The target is peroxisomal membrane protein 11C from Cucujiformia.

Target sequence: MLMKVLDEICLLLETYKGRDKILRTLCYTTRLIGGLQENQEIAKKLLRFSSVMSDTRATLRLLDDLPMLQYNIQYGFGSQEPDKFMAQLGVLTNVIDQVYFPIEKMAWLAEHNLISGVNNSKWDTASSICWVLSIYLTLTKTLRYIAVLRKHEKCNSK

Starting binder, a 63-residue minibinder: SIKKLIKEYEKRALKIAKNEIKALISALSGGNYLDFGESMYELKKELKDLQKEFEEKIEEELQ

Here is the predicted structure of the unmutated complex.
């Protein structure tokens, strides 16, 4: 019983995605408990721990730019997509994602005082705008694909 | 059946979309999107993998 739980935890920890899920869970759980804690000193410590977990996730995310570049190169102009609208959405999203990563790096460097003369708030705002646009376009493309599938289902009685 | 496969894809894709919308709402409410949401790369990869899985199942069903 204990060995099976240990095996499952170790399998999660062997992957980046598993480690990220663990960090996210720790961040959320400690933030919730800290928010419910009546003792102010305990609450501060729990919220501090949550902040450290969130910062760790942010730092690790900086390493996504090479995998994203590989994905965007392989995606190309989207010729594998079922229609041109989806291809256009995919390419636009990929361009925004490539603009996002330099902006994210500037925001991260400014937040950690690794560069001077840079307004962290402006870079964070630019990063957030790119993030929202990328999510919006990605979800719009997914919804378009669902609409295409529903149209095909209606026309094909098989 | 193809109809069953389309509904399965739709359900899974909308669940992913719903989770990301929740993360966005949390971020707008003063939260950090990293606390709840996926990274942009992981979201794109998850949706790509789902679409590929679905297209492979459709191809098998048509044989």
């Amino acid at each position: 019983m204990l060995m099976k739980v240990l095996d499952e935890i170790c399998l999660l920890l062997e992957t980046y995605k598993g480690r990220d899920k663990i960090l996210r869970t720790l961040c959320y759980t400690t933030r919730l408990i800290g928010g419910l804690q009546e003792n102010q000193e305990i609450a501060k410590k729990l919220l501090r721990f949550s902040s450290v977990m969130s910062d760790t996730r942010a730092t690790l995310r900086l390493l996504d730019d090479l995998p994203m570049l590989q994905y965007n190169i392989q995606y190309g102009f989207g010729s594998q997509e079922p229609d041109k609208f989806m291809a256009q959405l995919g390419v636009l999203t990929n361009v925004i994602d490539q603009v996002y990563f330099p902006i994210e790096k500037m925001a991260w460097l400014a937040e950690h005082n690794l560069i001077s003369g840079v307004n962290n708030s402006k870079w964070d705002t630019a990063s957030s705008i790119c993030w929202v646009l990328s999510i919006y376009l990605t979800l719009t493309k997914t919804l378009r694909y669902i609409a295409v599938l529903r149209k095909h289902e209606k026309c094909n009685s098989k | 059946s193809i109809k069953k496969l389309i509904k399965e894809y739709e359900k899974r894709a909308l669940k992913i979309a719903k989770n990301e919308i929740k993360a966005l709402i949390s971020a707008l409410s003063g939260g950090n999107y990293l606390d709840f949401g996926e990274s942009m790369y992981e979201l794109k990869k998850e949706l790509k993998d789902l679409q590929k899985e679905f297209e492979e199942k459709i191809e098998e069903e048509l044989q």

All structures here, and all reported gains, losses and neutral effects, are computational estimates rather than measurements.

## Round 1: E38Q

The E38Q mutation, in the binder's loop, was predicted to spare affinity and was not kept. E38 had formed a salt bridge with target R24 while sitting near the similarly charged D20. Glutamine only grazed target R24 and W131. Losing an attraction and a repulsion together may have evened out.

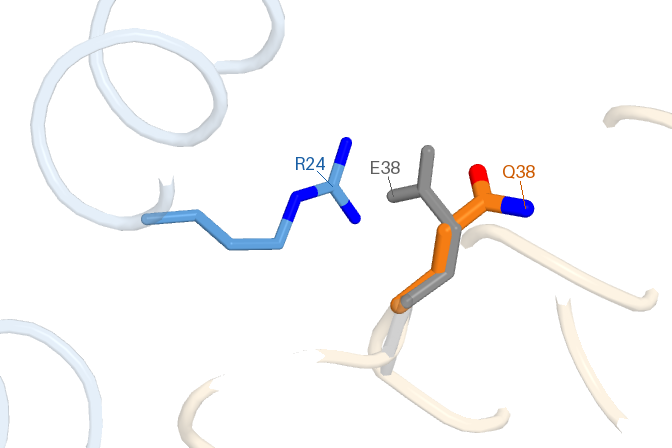
E38Q beside target R24, with the old side chain in gray, the new one in orange and target residues in blue. These views use one predicted model apiece and draw its polar contacts as dashes; the text goes by what most predictions agree on, which may be fewer bonds.

## Round 2: Y33Q

Placed in the starting binder, Y33Q shifted predicted binding unfavorably. Both tyrosine and glutamine at this loop position rested against target W131, and farther off, binder L14 lost touch with target I146. An aromatic ring may have suited the tryptophan better in this pose, but the contacts gave no clear explanation.

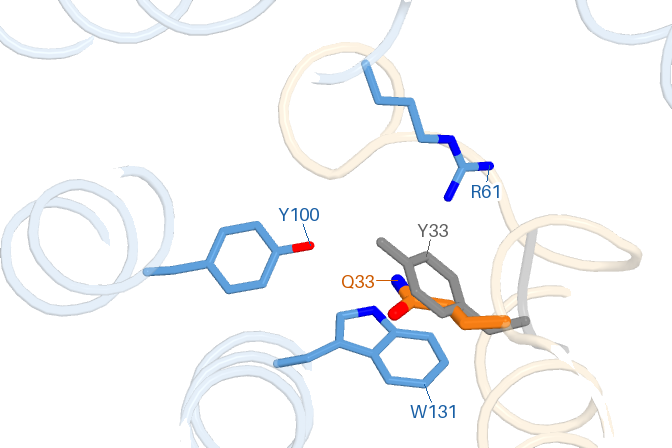
Y33Q with target R61, Y100 and W131.

## Round 3: L24E and Q51Y

Predicted binding after L24E and Q51Y was far worse than that of the best design so far. In the binder's first helix, L24 had leaned on target W131. In its second, Q51 had hydrogen-bonded to target E81 and touched Y145. The variant could not be placed reliably, so its contacts were uncertain. Either a charge at a hydrophobic contact or a lost hydrogen bond could have contributed.

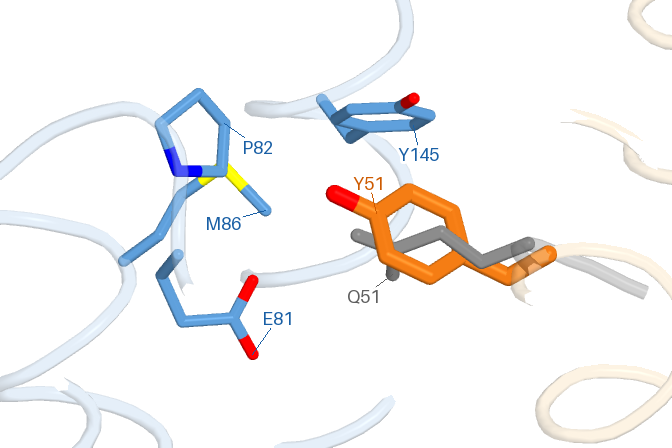
Q51Y, laid onto the earlier design's pose, with target E81, P82, M86 and Y145.

## Round 4: I2F and L14S

With I2F and L14S, both in the first helix, the modelled grip neither tightened nor loosened. Phenylalanine reached target H152 and E153, where I2 had made no lasting contact, while the small, polar serine gave up L14's contact with target I146. The changes may have offset each other, and neither was kept.

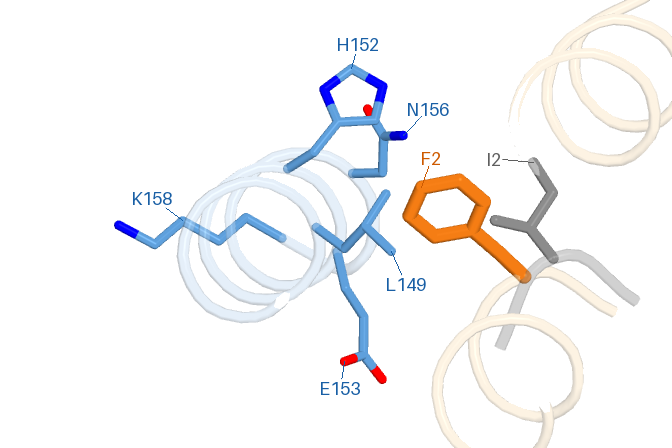
I2F near target L149, H152, E153, N156 and K158.

## Round 5: S39D

Introducing S39D into the loop lowered predicted binding. Serine had donated a hydrogen bond to target D64. Aspartate still touched target R61 but put a negative charge beside D64, probably trading attraction for repulsion. Nearby, binder F36 lost its contacts with target R24 and Y28.

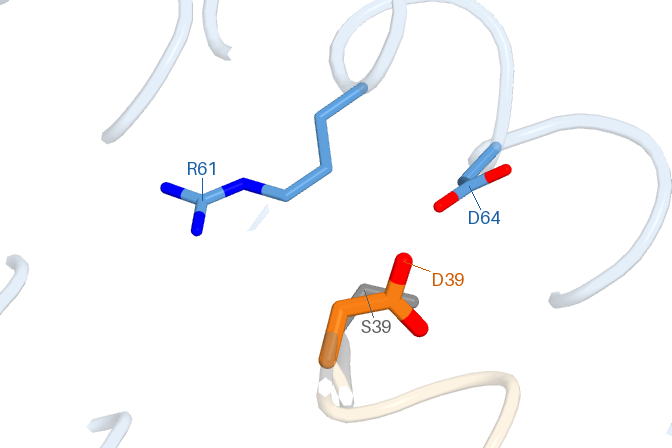
S39D with target R61 and D64.

## Round 6: L34W and K48E

Together, L34W and K48E compromised predicted affinity. Loop residue L34 had touched target A58 and R61, with a backbone hydrogen bond to R57. Tryptophan kept only A58 and added a hydrogen bond to target E111. In the second helix, glutamate retained K48's contact with target Y71, hydrogen-bonded to it and formed a salt bridge with K141. But the binder shifted, and its Y33 left target W131, so the new bonds may have cost it a better overall fit.

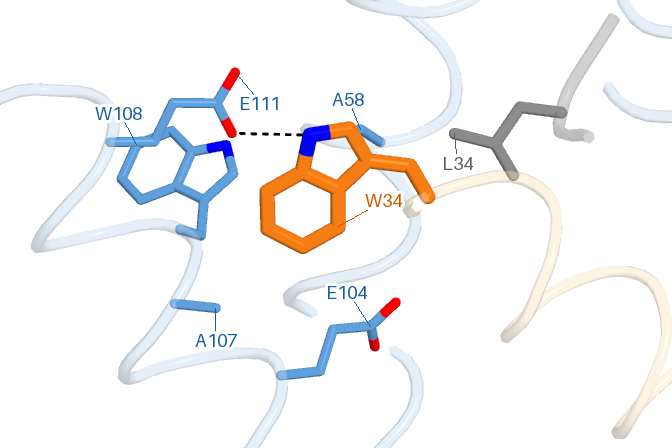
L34W with target A58, W108 and E111, the old binder laid onto the new pose.

## Round 7: M40F

M40F, at the start of the second helix, moved computed binding in an unfavorable direction. Methionine had nestled against target Y100, W131 and S134. Phenylalanine kept these and added D97 and I135. More contact did not help, perhaps because the bulky ring crowded the site.

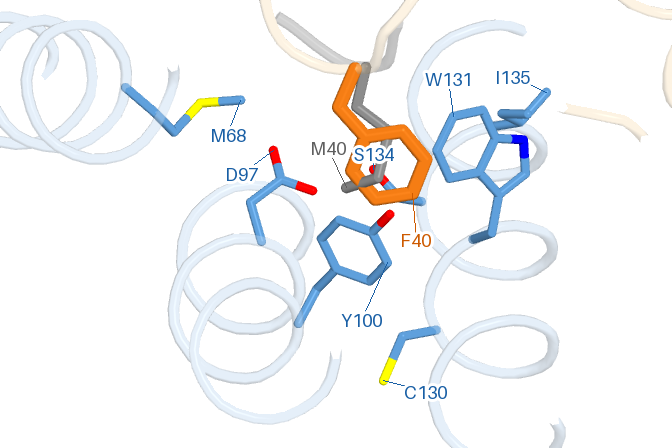
M40F among target D97, Y100, W131, S134 and I135.

## Round 8: M40P

After M40P, predicted binding surpassed that of the starting binder, making this the best design so far. Proline kept methionine's contacts with target W131 and S134 but let go of Y100. It is compact and often suits a helix's first turn, so it may have steadied the junction with the loop without crowding the target. The first helix also resettled: binder I6 and K7 gained target H152 and E153, while binder Y9 left Y145 and L149.

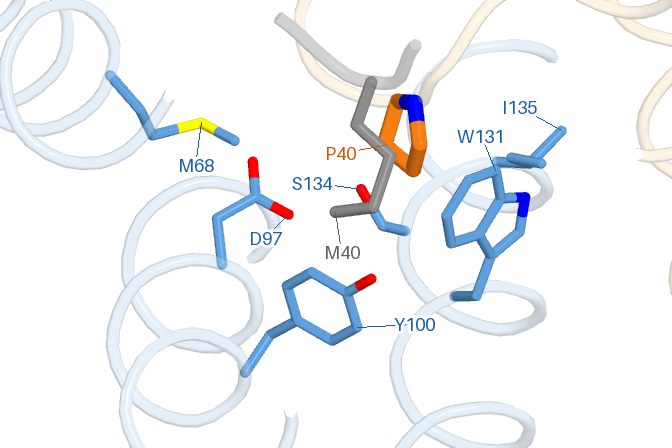
M40P with target Y100, W131 and S134.

## Round 9: L14I and L43A

Adding L14I and L43A to the M40P design left the predicted grip about the same, and neither was kept. Isoleucine preserved leucine's contact with target I146. In the second helix, L43 had rested on target I135, whereas the shorter alanine only brushed I135 and T138. In this pairing, that hydrophobic contact seemed dispensable.

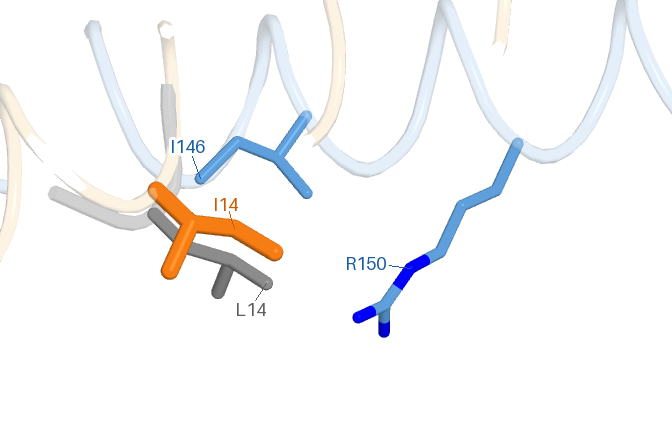
L14I with target I146 and R150.

## Round 10: Y33Q

Introducing Y33Q, now alongside P40, left predicted binding intact and was not carried forward. Here tyrosine had no stable contact with the target, while glutamine touched target W131. Unlike in round 2, the ring apparently had little to lose, a reminder that a mutation's effect depends on its background.

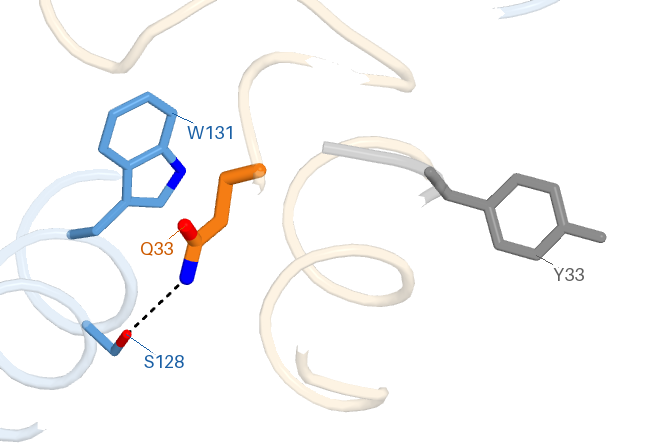
Y33Q with target S128 and W131, the old binder laid onto the new pose.

## Round 11: K7L and L34F

The K7L and L34F mutations were predicted to preserve affinity, and were set aside. In the first helix, leucine still touched target E153 but could not form K7's salt bridge with it. In the loop, phenylalanine lay against target W131 as L34 had. The salt bridge either mattered little or was compensated for.

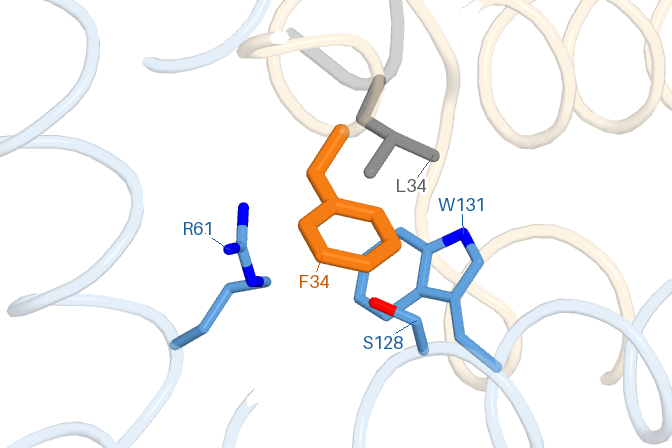
L34F with target R61, S128 and W131.

## Round 12: F36M

Placed in the best design so far, F36M left modelled binding where it was and was not adopted. The loop's phenylalanine had pressed against target Y28 and R31, while the flexible methionine only skimmed Y28 and R57. The ring's contacts apparently were not essential.

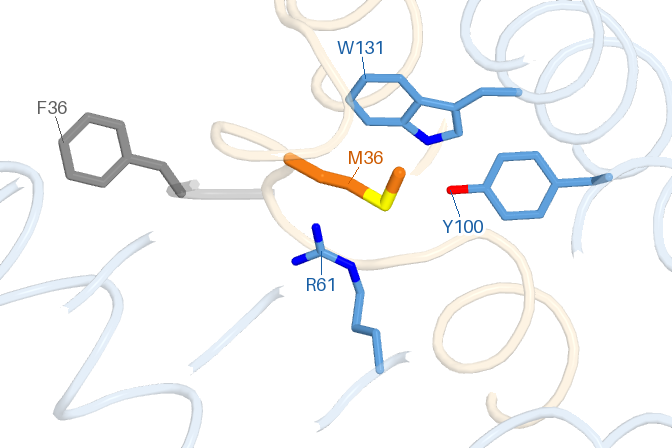
F36M with target R61, Y100 and W131, the old binder laid onto the new pose.

## Round 13: I2M and Q51Y

Predicted binding after I2M and Q51Y fell below that of the best design so far. Both residues at position 2 scarcely reached target N156. At position 51, tyrosine touched target P82 and Y145 but lost glutamine's hydrogen bond to E81. Binder D35 also lost a backbone hydrogen bond to target R57. The contacts cast more suspicion on Q51Y, though it was never tested alone.

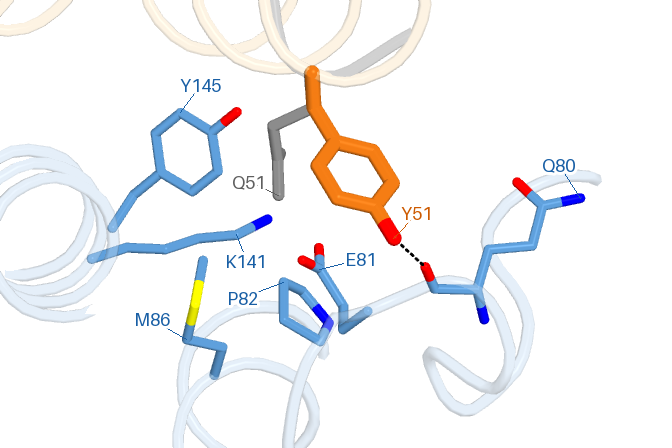
Q51Y with target E81, P82 and Y145.

## Round 14: E20F and I21Y

With E20F and I21Y in the first helix, the modelled grip loosened sharply. E20 had touched target T138, L139 and T142, hydrogen-bonding to the last, while phenylalanine met only I135. Tyrosine kept I21's contact with target L139. Binder I6 and K7 lost the contacts gained in round 8, so the adjacent rings may have displaced the helix as well as costing a hydrogen bond.

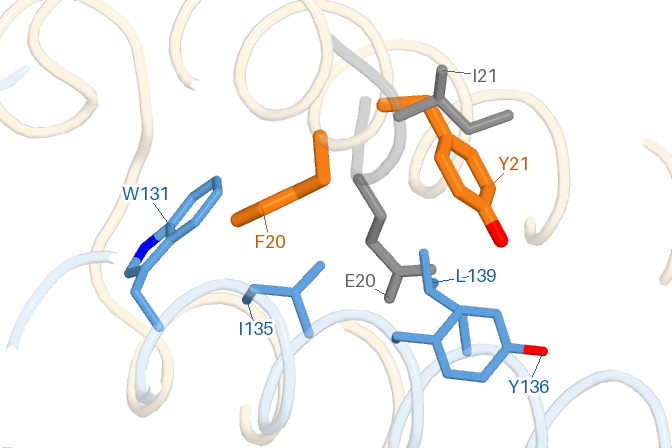
E20F and I21Y with target W131, I135, Y136 and L139, the old binder laid onto the new pose.

## Round 15: L14I

Introducing L14I alone greatly lowered predicted binding. Leucine had sat against target I146, whereas isoleucine barely reached I146 and R150, and the first helix's contacts rearranged much as in round 14. Yet this mutation was tolerated alongside L43A, as was serine alongside I2F. The contacts did not explain why the drop was so large here.

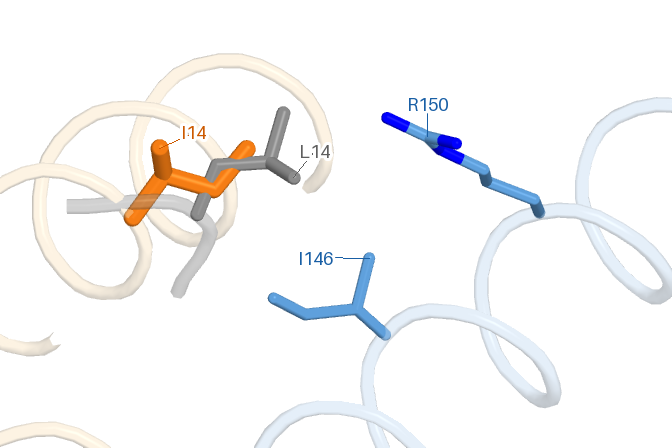
L14I with target I146 and R150.

## Round 16: Y41F and K48Y

Y41F and K48Y, both in the second helix, boosted predicted affinity and were kept. Y41 had touched target P67 and M68, and phenylalanine added D64 and Y71. At position 48, tyrosine retained lysine's contact with target Y71 and reached Y75. Aromatic rings plausibly suited this largely hydrophobic, tyrosine-rich stretch, though the credit could not be divided between the mutations.

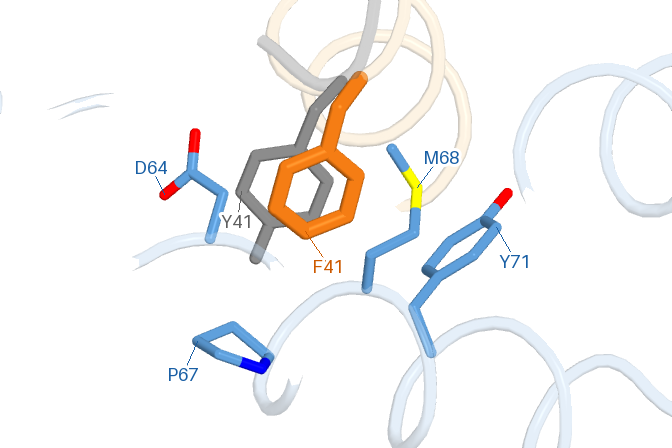
Y41F with target D64, P67, M68 and Y71.

## The resulting design

The best design overall carried M40P, Y41F and K48Y. It was predicted to bind far better than the starting binder, with a confidently modelled interface.

Final sequence: SIKKLIKEYEKRALKIAKNEIKALISALSGGNYLDFGESPFELKKELYDLQKEFEEKIEEELQ

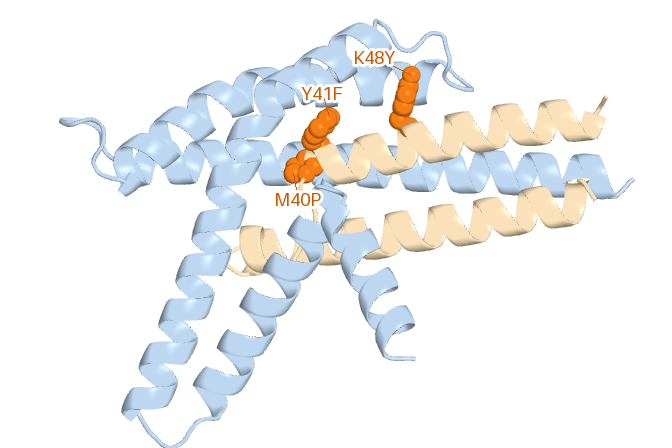
The final complex, with the target in pale blue, the binder in pale orange and side chains that differ from the start as orange spheres.

## What this target wants

The predictions favor a second helix that begins with a compact proline at position 40, against target W131 and S134, and presents aromatic rings at 41 and 48 to the target's P67, M68, Y71 and Y75.

Polar anchors completed the modelled interface. Binder Q51 hydrogen-bonded to target E81, and both variants replacing it were predicted to bind worse. Three others were never mutated: binder K44 engaged target N72, N94 and D97, binder D35 engaged R31, S54 and R57, and binder E10 paired with R150. The first helix added hydrophobic contacts, with binder I6, L14 and I21 on target L149, I146 and L139.

The predictions argue against phenylalanine at 40, a negative charge at 39, paired aromatics at 20 and 21, L14I on its own, and the combinations of L24E with Q51Y and L34W with K48E. Above all, they favor side chains that fit their patch of the target, since extra contacts alone did not ensure better predicted binding.